The target is a nucleotidyltransferase from Hyphomicrobiales, or possibly one domain of that protein. The binding site spans helix, strand and loop, and mixes hydrophobic side chains with polar and charged ones. The starting design is a helical minibinder of 72 residues. All structures and outcomes described here are computed, with each predicted complex assessed at its interface, and none is measured.

Target sequence: MIDREEIILSLRRLQPRLRERGISRLAIFGSRARGNPRPDSDLDVLVDIKPETKFSLIDLVGISHIIGDELGLSANMFMRRSLEPGLANTIRPEIIEVFND

Starting binder sequence: MSIYEQIYNLLREALDHPERALELYRRIARLALENPNFDATGREIALLVKLRKRVYAIVKRQHGEAAANEFF

This is the structural model for those sequences.
């Protein structure tokens, strides 16, 4: 099973491709960030979008495919700009920043 | 009806009626592109991405990779 450090390194390798698609910041959370996943656990991914980038649901799905193909995991995509306060508070202690431009 | 609800309903319809998947897939794409900043919670967005990936798989199986990747 891919471990947390391997996930982080792989996502950092993707940074140029993700930036080309409008991602300015990427973090992970959830069981894989906490270090207690099941083998079939999704990877919970939180992204920020560059200012002035046209970025739709379609673009977010594309990011999910890129991450999924690289990691062999299903990526569960969240945008920071849409994150409800309750969820934001819950995940704050477990967030791991992967890159931040 | 909110943009979230419209997209959700179209995605569900495509899953329930795979023979219409490509048509609905294209309608969903246009609606999403026309409304890039529609109001939805983080969990709602995550659900739409999951459902969209399932419809993608149907379109890819039925019509090939080029059709599925037309709008992603």
């Amino acid at each position: 099973m891919i471990d947390r450090e391997e996930i982080i390194l792989s996502l950092r390798r993707l940074q140029p491709r993700l930036r080309e698609r409008g991602i300015s910041r990427l973090a992970i959370f959830g069981s894989r960030a906490r270090g207690n996943p099941r083998p079939d656990s999704d990877l919970d991914v939180l992204v920020d979008i560059k200012p002035e980038t046209k970025f739709s649901l379609i673009d977010l799905v594309g990011i999910s495919h890129i991450i999924g193909d690289e990691l062999g995991l299903s990526a569960n995509m969240f945008m920071r700009r849409s994150l409800e306060p309750g969820l934001a508070n819950t995940i704050r202690p477990e967030i791991i920043e992967v890159f931040n431009d | 009806m909110s943009i979230y609800e419209q997209i959700y309903n179209l995605l569900r319809e495509a899953l329930d009626h795979p023979e219409r998947a490509l048509e609905l897939y294209r309608r969903i794409a246009r609606l999403a592109l026309e409304n890039p900043n529609f109001d939805a919670t983080g969990r709602e967005i995550a659900l739409l991405v999951k459902l969209r990936k399932r419809v993608y798989a149907i379109v890819k199986r039925q019509h090939g990779e080029a059709a599925a990747n037309e709008f992603f």

Each variant is built on the running best and compared with it. Substitutions are always in the binder, and residues belong to the binder unless identified as the target's.

## Variant 1: N37D

N37, in the loop before the binder's third helix, forms a hydrogen bond with target R81. With N37D, predicted affinity rises. The aspartate reaches the same arginine and now makes a salt bridge. It is nearly the size of asparagine, so the gain probably comes from adding a complementary charge with little need for rearrangement. This variant becomes the running best.

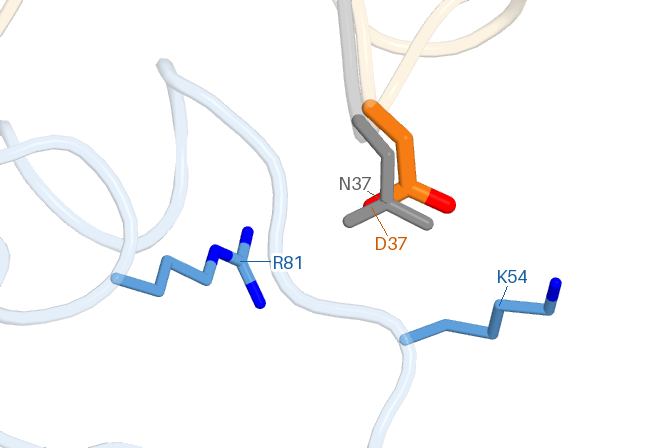
N37D near target K54 and R81; in the close-ups, the old side chain is gray, the new one orange and target residues blue. Each close-up shows one of several predicted models, with close polar atoms joined by dashes; only those that persist from model to model count as bonds in the text.

## Variant 2: P36T and F72I

P36T replaces a loop proline resting on target S56, and F72I replaces the C-terminal phenylalanine, which lies against target H65. The pair comes out ahead in the prediction. T36 retains target S56, reaches target K54 and forms a backbone hydrogen bond with target R81. I72 only grazes the target, while A29 settles against target I58. Removing the proline ring may let the loop fit more closely, but the two contributions cannot be separated. Both substitutions are carried forward.

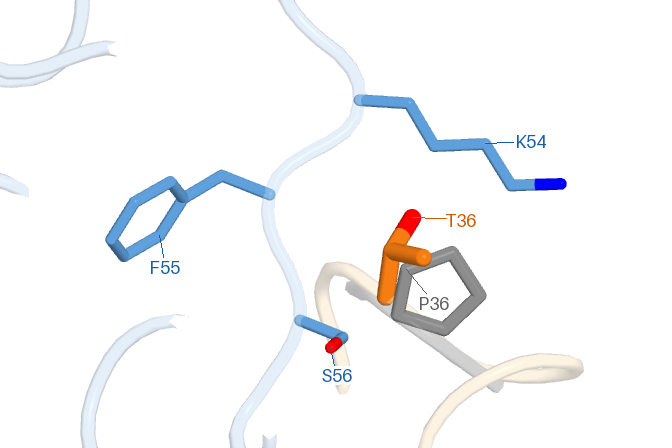
P36T with target K54, F55 and S56.

## Variant 3: H17N

H17 lies in a loop and has no persistent contact with the target. The predicted effect of H17N is negative. The asparagine makes no lasting contact either, so the interface offers no explanation, although an effect on the binder's own fold is possible. H17 is retained.

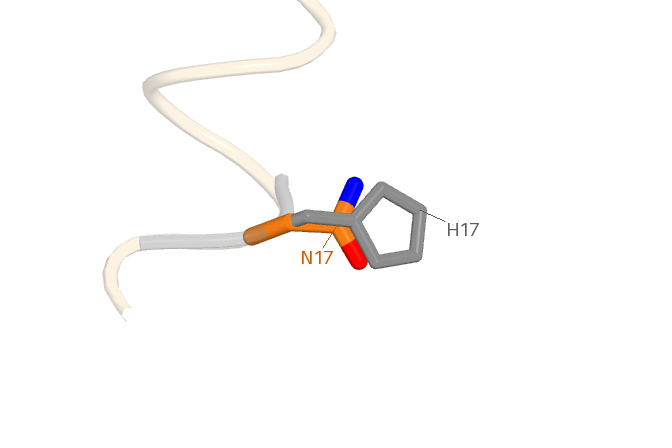
H17N, with no target residue close enough to be drawn.

## Variant 4: R52F

R52, on the third helix, lies against target I58 and V61. The R52F variant is predicted to bind more tightly. Phenylalanine touches the same residues, although the contacts of A29 with target I58 and of T36 with target K54 are lost. An aromatic ring probably covers these branched hydrophobic side chains better than a flexible, charged arginine does. R52F joins the running best.

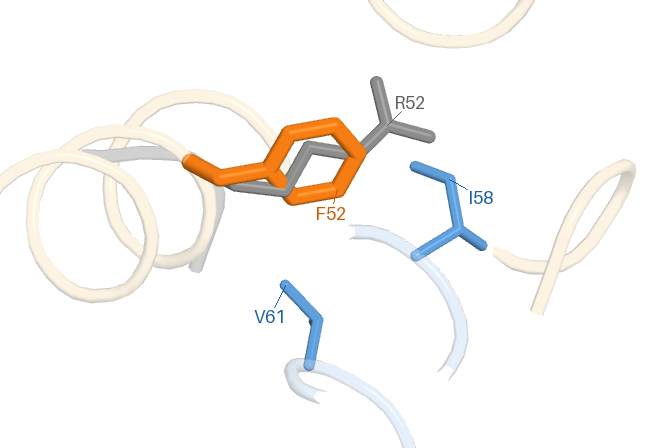
R52F beside target I58 and V61.

## Variant 5: I45L

I45, early in the third helix, makes only glancing contact with target L57, L60, M77 and S82. I45L leaves computed binding essentially unchanged. Leucine rests against target M79, but the two isomers have the same volume and similar hydrophobicity, and they appear to fill this space equally well. The running best keeps I45.

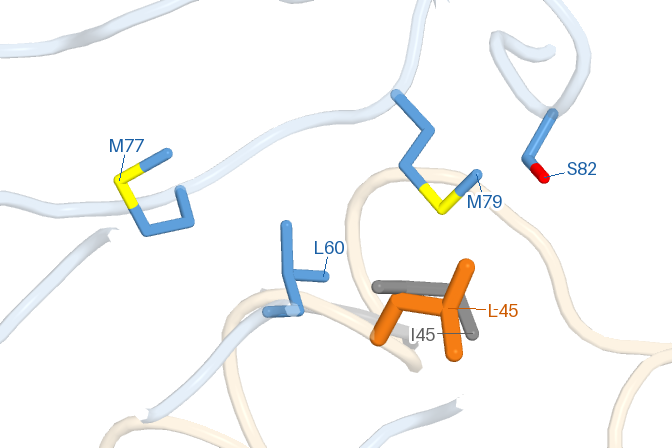
I45L among target L60, M77, M79 and S82.

## Variant 6: Y56I

Y56, farther along the third helix, leans on target H65. After Y56I, predicted affinity is about the same. Isoleucine preserves that contact, suggesting that neither the ring nor the hydroxyl is essential. Elsewhere, A32 loses target L57 and I58, while F52 gains the former, F71 gains the latter and T36 meets target F55. These shifts may offset one another, and Y56 stays.

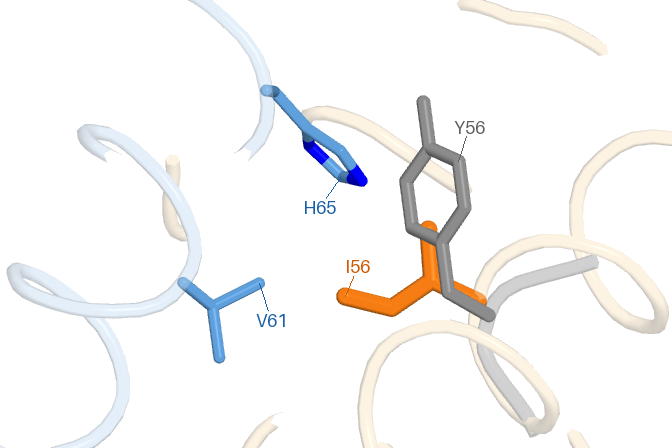
Y56I next to target V61 and H65.

## Variant 7: I45G and A46M

I45G removes a side chain that lightly brushes the target, and A46M enlarges the neighboring alanine, which sits against target F78. Computed binding goes down sharply. G45 has no stable contact, M46 touches target N76 as well as F78, and R43 loses both its salt bridge with target E84 and its contact with target L87. Glycine may leave a cavity and loosen the helix, while methionine may push the surfaces apart. Either could account for the loss, and neither is kept.

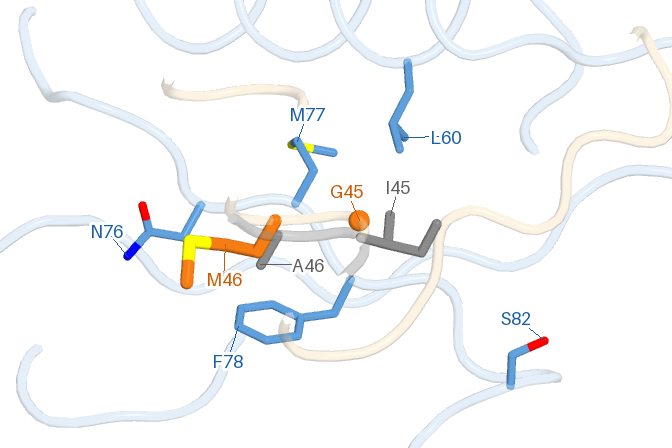
I45G and A46M with target L60, N76, M77, F78 and S82.

## Variant 8: F52Y

F52Y adds a hydroxyl to the ring that covers target I58 and V61. The predicted effect is neutral. Tyrosine maintains both contacts, and T36 regains target K54. The ring seems to be the useful feature, with the hydroxyl tolerated but finding no partner on the target. F52 remains in the running best.

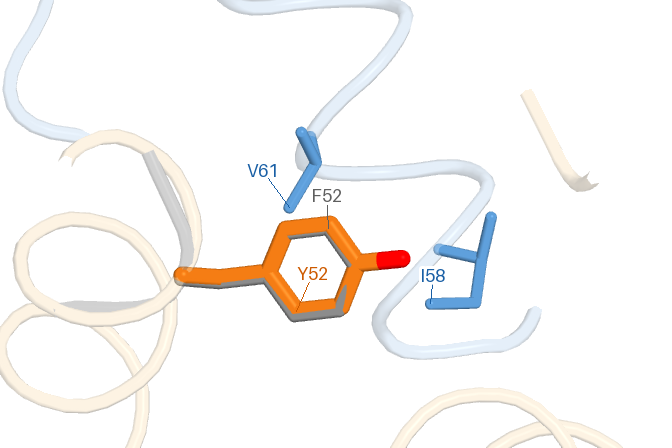
F52Y alongside target I58 and V61.

## Variant 9: V49A

V49, in the third helix, nestles against target L60, V61 and M77. V49A comes out level with the running best in the prediction. Alanine only skims target L57, L60 and V61, and I7 loses its contact with target L57. The thinner packing does not explain the unchanged outcome, though surrounding residues may cover enough of the hydrophobic patch to compensate. V49 is retained.

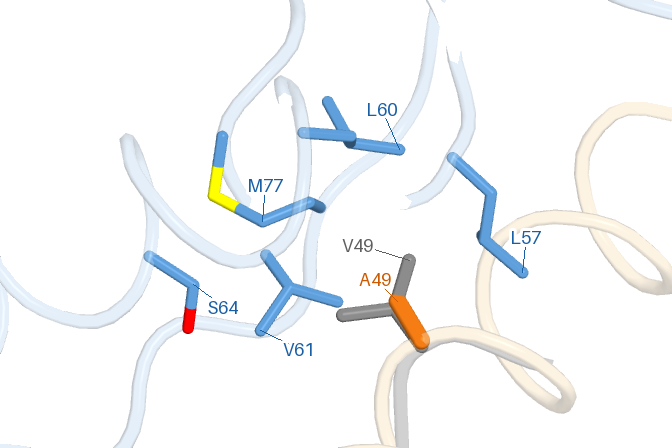
V49A facing target L57, L60, V61, S64 and M77.

## Variant 10: A29Y and R43H

A29Y enlarges a second-helix alanine that just reaches target I58. R43H replaces an arginine that forms a salt bridge with target E84 and lies against target L87. This variant is predicted to bind more weakly. Y29 presses on target I58, and H43 keeps target L87 but makes only a hydrogen bond with target E84. The lost charge pairing and crowding at position 29 are both plausible causes, so the running best is unchanged.

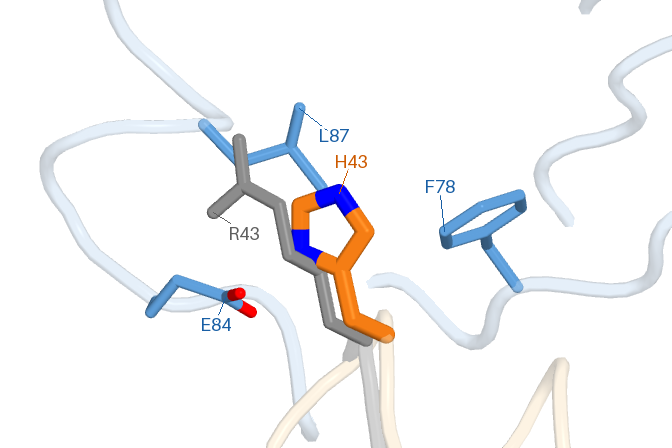
R43H with target F78, E84 and L87.

## Variant 11: A29W

A29W alone puts a large ring in place of the alanine at the edge of target I58. Predicted affinity falls. Tryptophan makes fuller contact with that isoleucine, but A32 loses target L57. Together with the tyrosine variant, this suggests that a bulky aromatic at position 29 disturbs how the second helix sits, despite the added contact. A29 stays.

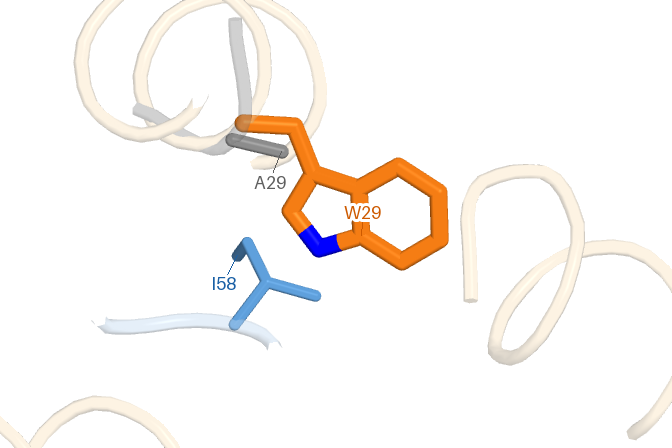
A29W beside target I58.

## Variant 12: I45S and Y56R

I45S makes a small, polar residue of the isoleucine near target L57, L60 and M77, and Y56R replaces the tyrosine on target H65. The predicted effect is strongly negative. S45 forms a hydrogen bond with the backbone of target M77, and R56 still touches target H65. However, D37 loses its salt bridge with target R81, and K53 loses its hydrogen bond to the backbone of target A75. As with glycine, the loss of hydrophobic bulk at position 45 is a reasonable suspect, but the new arginine may also contribute. The pair is dropped.

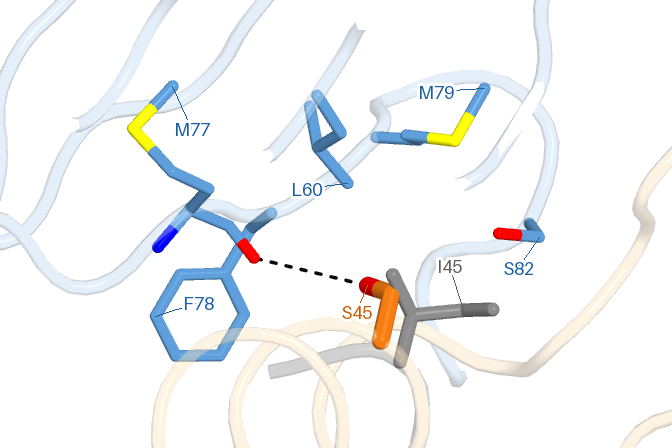
I45S near target L60, M77, F78, M79 and S82.

## Variant 13: A40P and A46I

A40P alters a loop residue in faint contact with target S82, and A46I alters the alanine against target F78. The pair comes out far behind in the prediction. P40 makes a backbone hydrogen bond with target S82, and I46 stays on target F78. The D37 salt bridge with target R81 disappears, as do the contacts of T36 with target S56 and A32 with target L57. Proline may constrain the loop unfavorably, or the branched isoleucine may be too large for its place. Both alanines are kept.

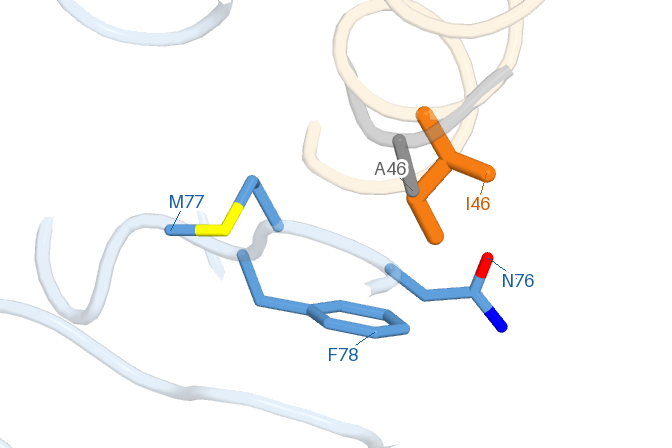
A46I with target N76, M77 and F78.

## Variant 14: K50P

K50, within the third helix, forms a salt bridge with target D42. With K50P, predicted affinity falls steeply. Proline makes no steady contact, and the more distant salt bridge between D37 and target R81 is also lost. Proline lacks the backbone NH needed for helical hydrogen bonding, so it probably distorts the main binding helix as well as removing a charge. The result therefore does not isolate the value of the lysine's salt bridge. K50 is retained.

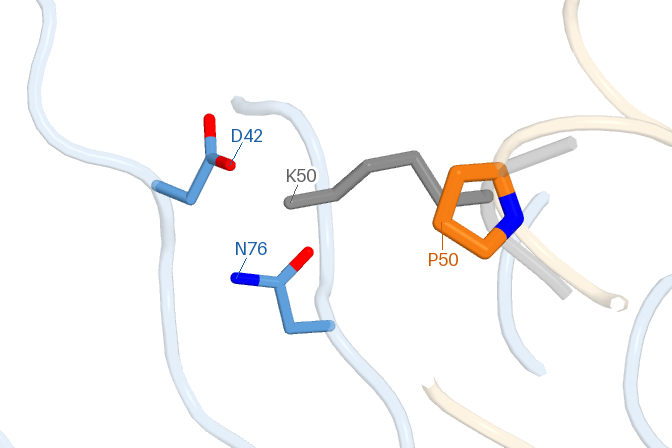
K50P near target D42 and N76.

## Variant 15: T36Y

T36 touches target S56 and makes a backbone hydrogen bond with target R81. Computed binding holds steady with T36Y. Tyrosine lies against target K54 and S56, and the hydrogen bond is absent. The loop evidently has room for a ring, whose added contact may balance the lost bond. The running best keeps T36.

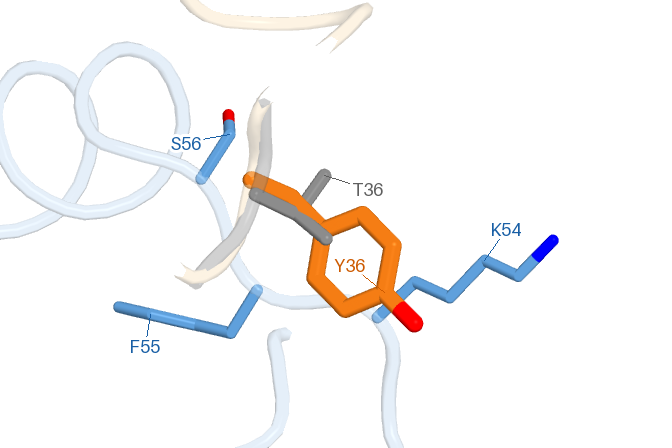
T36Y beside target K54, F55 and S56.

## Variant 16: T36Q and A46T

T36Q replaces the threonine that meets target S56 and R81, and A46T replaces the alanine on target F78. The variant is predicted to bind much more weakly. Q36 touches target K54 and S56 but lacks the bond to target R81. T46 contacts target N76 and F78 and forms a hydrogen bond with the backbone of target M77. Meanwhile, R43 loses its salt bridge with target E84, and V49 loses target M77.

Tyrosine is tolerated at position 36 with the same contacts as glutamine, whereas every enlargement of A46 accompanies a large predicted loss. Crowding at position 46 is thus the likelier cause, although that position is never changed alone. Neither substitution is adopted.

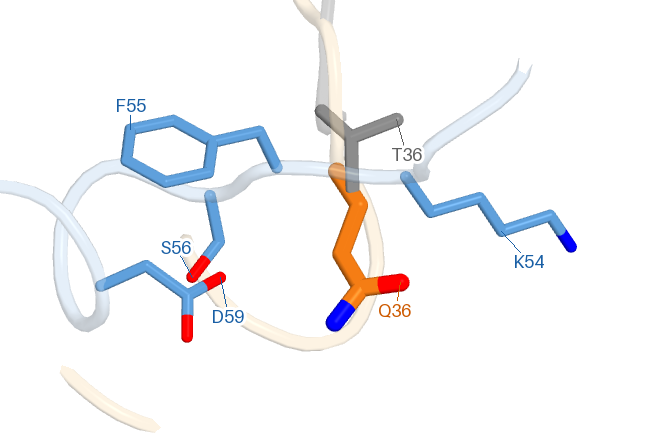
T36Q with target K54, F55, S56 and D59.

## Variant 17: L33K

L33, on the second helix, rests against target I58. L33K makes little difference to predicted affinity. Lysine gives up that contact and only brushes target S56, while T36 gains target F55. Because A32 and F52 also cover target I58, the leucine's contribution may be dispensable. L33 stays in the running best.

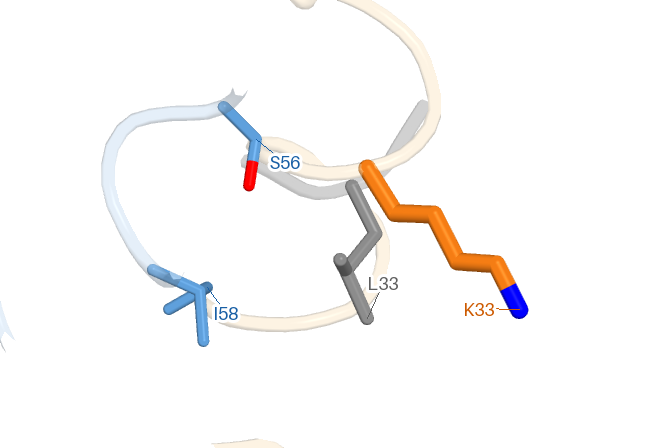
L33K near target S56 and I58.

## Variant 18: A40S and K53R

A40S adds a hydroxyl to the loop alanine that grazes target S82. K53R replaces a third-helix lysine that forms hydrogen bonds with target S64 and the backbone of target A75. Computed binding goes down. S40 remains in marginal contact with target S82. R53 lies against target S64 and H65 and forms hydrogen bonds with both, but no longer bonds to target A75. Lysine's compact amino group may suit this spot better than the broad guanidinium, although an effect of serine cannot be excluded. The pair is not carried forward.

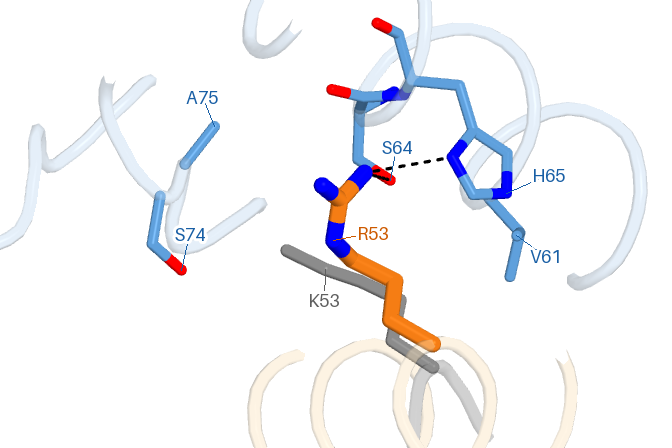
K53R among target V61, S64, H65, S74 and A75.

## The final design

The best design overall is variant 4, which carries P36T, N37D, R52F and F72I. It comes out far ahead of the starting design in the prediction, and its interface is modelled with confidence.

Final binder sequence: MSIYEQIYNLLREALDHPERALELYRRIARLALENTDFDATGREIALLVKLFKRVYAIVKRQHGEAAANEFI

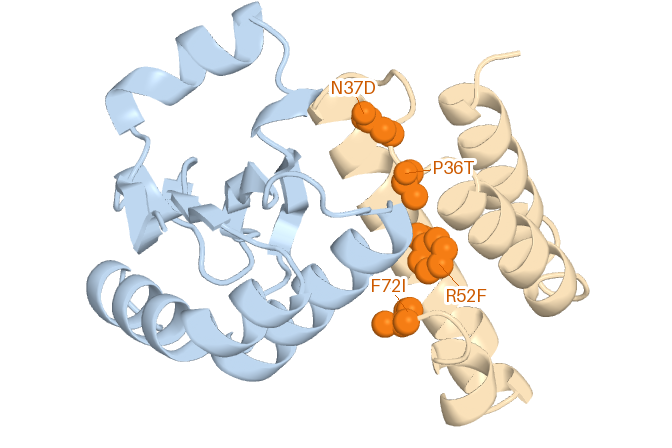
The whole final complex, with the target in pale blue, the binder in pale orange and the side chains that differ from the start as orange spheres.

## What the predictions favor

The predictions favor a binder that covers the hydrophobic patch of target L57, I58, L60, V61 and M77 and pairs with the charges around it. The clearest preferences, each shown by a single substitution, are an aromatic ring at position 52, over target I58 and V61, and aspartate at position 37, opposite target R81.

The modelled interface also relies on R43 pairing with target E84, K50 pairing with target D42, and K53 bonding to target S64 and A75. Every variant that replaces one of these lowers predicted affinity, though a second substitution or the backbone effect of proline complicates each case. The unvaried G42 forms backbone hydrogen bonds with target S82 and E84, while I7, A32 and L48 cover target L57.

Position 45 appears to need a sizeable aliphatic residue, either isoleucine or leucine, and position 46 a small one against target F78. Both inferences rest largely on paired substitutions. There is more latitude elsewhere, with lysine at 33, tyrosine at 36, alanine at 49 and isoleucine at 56 each predicted to be tolerated.

The predictions disfavor proline within the third helix, large aromatics at position 29 and, for unclear reasons, asparagine at position 17. A new contact or hydrogen bond does not by itself raise predicted affinity, and the largest computed losses all coincide with the loss of a salt bridge to target R81 or E84.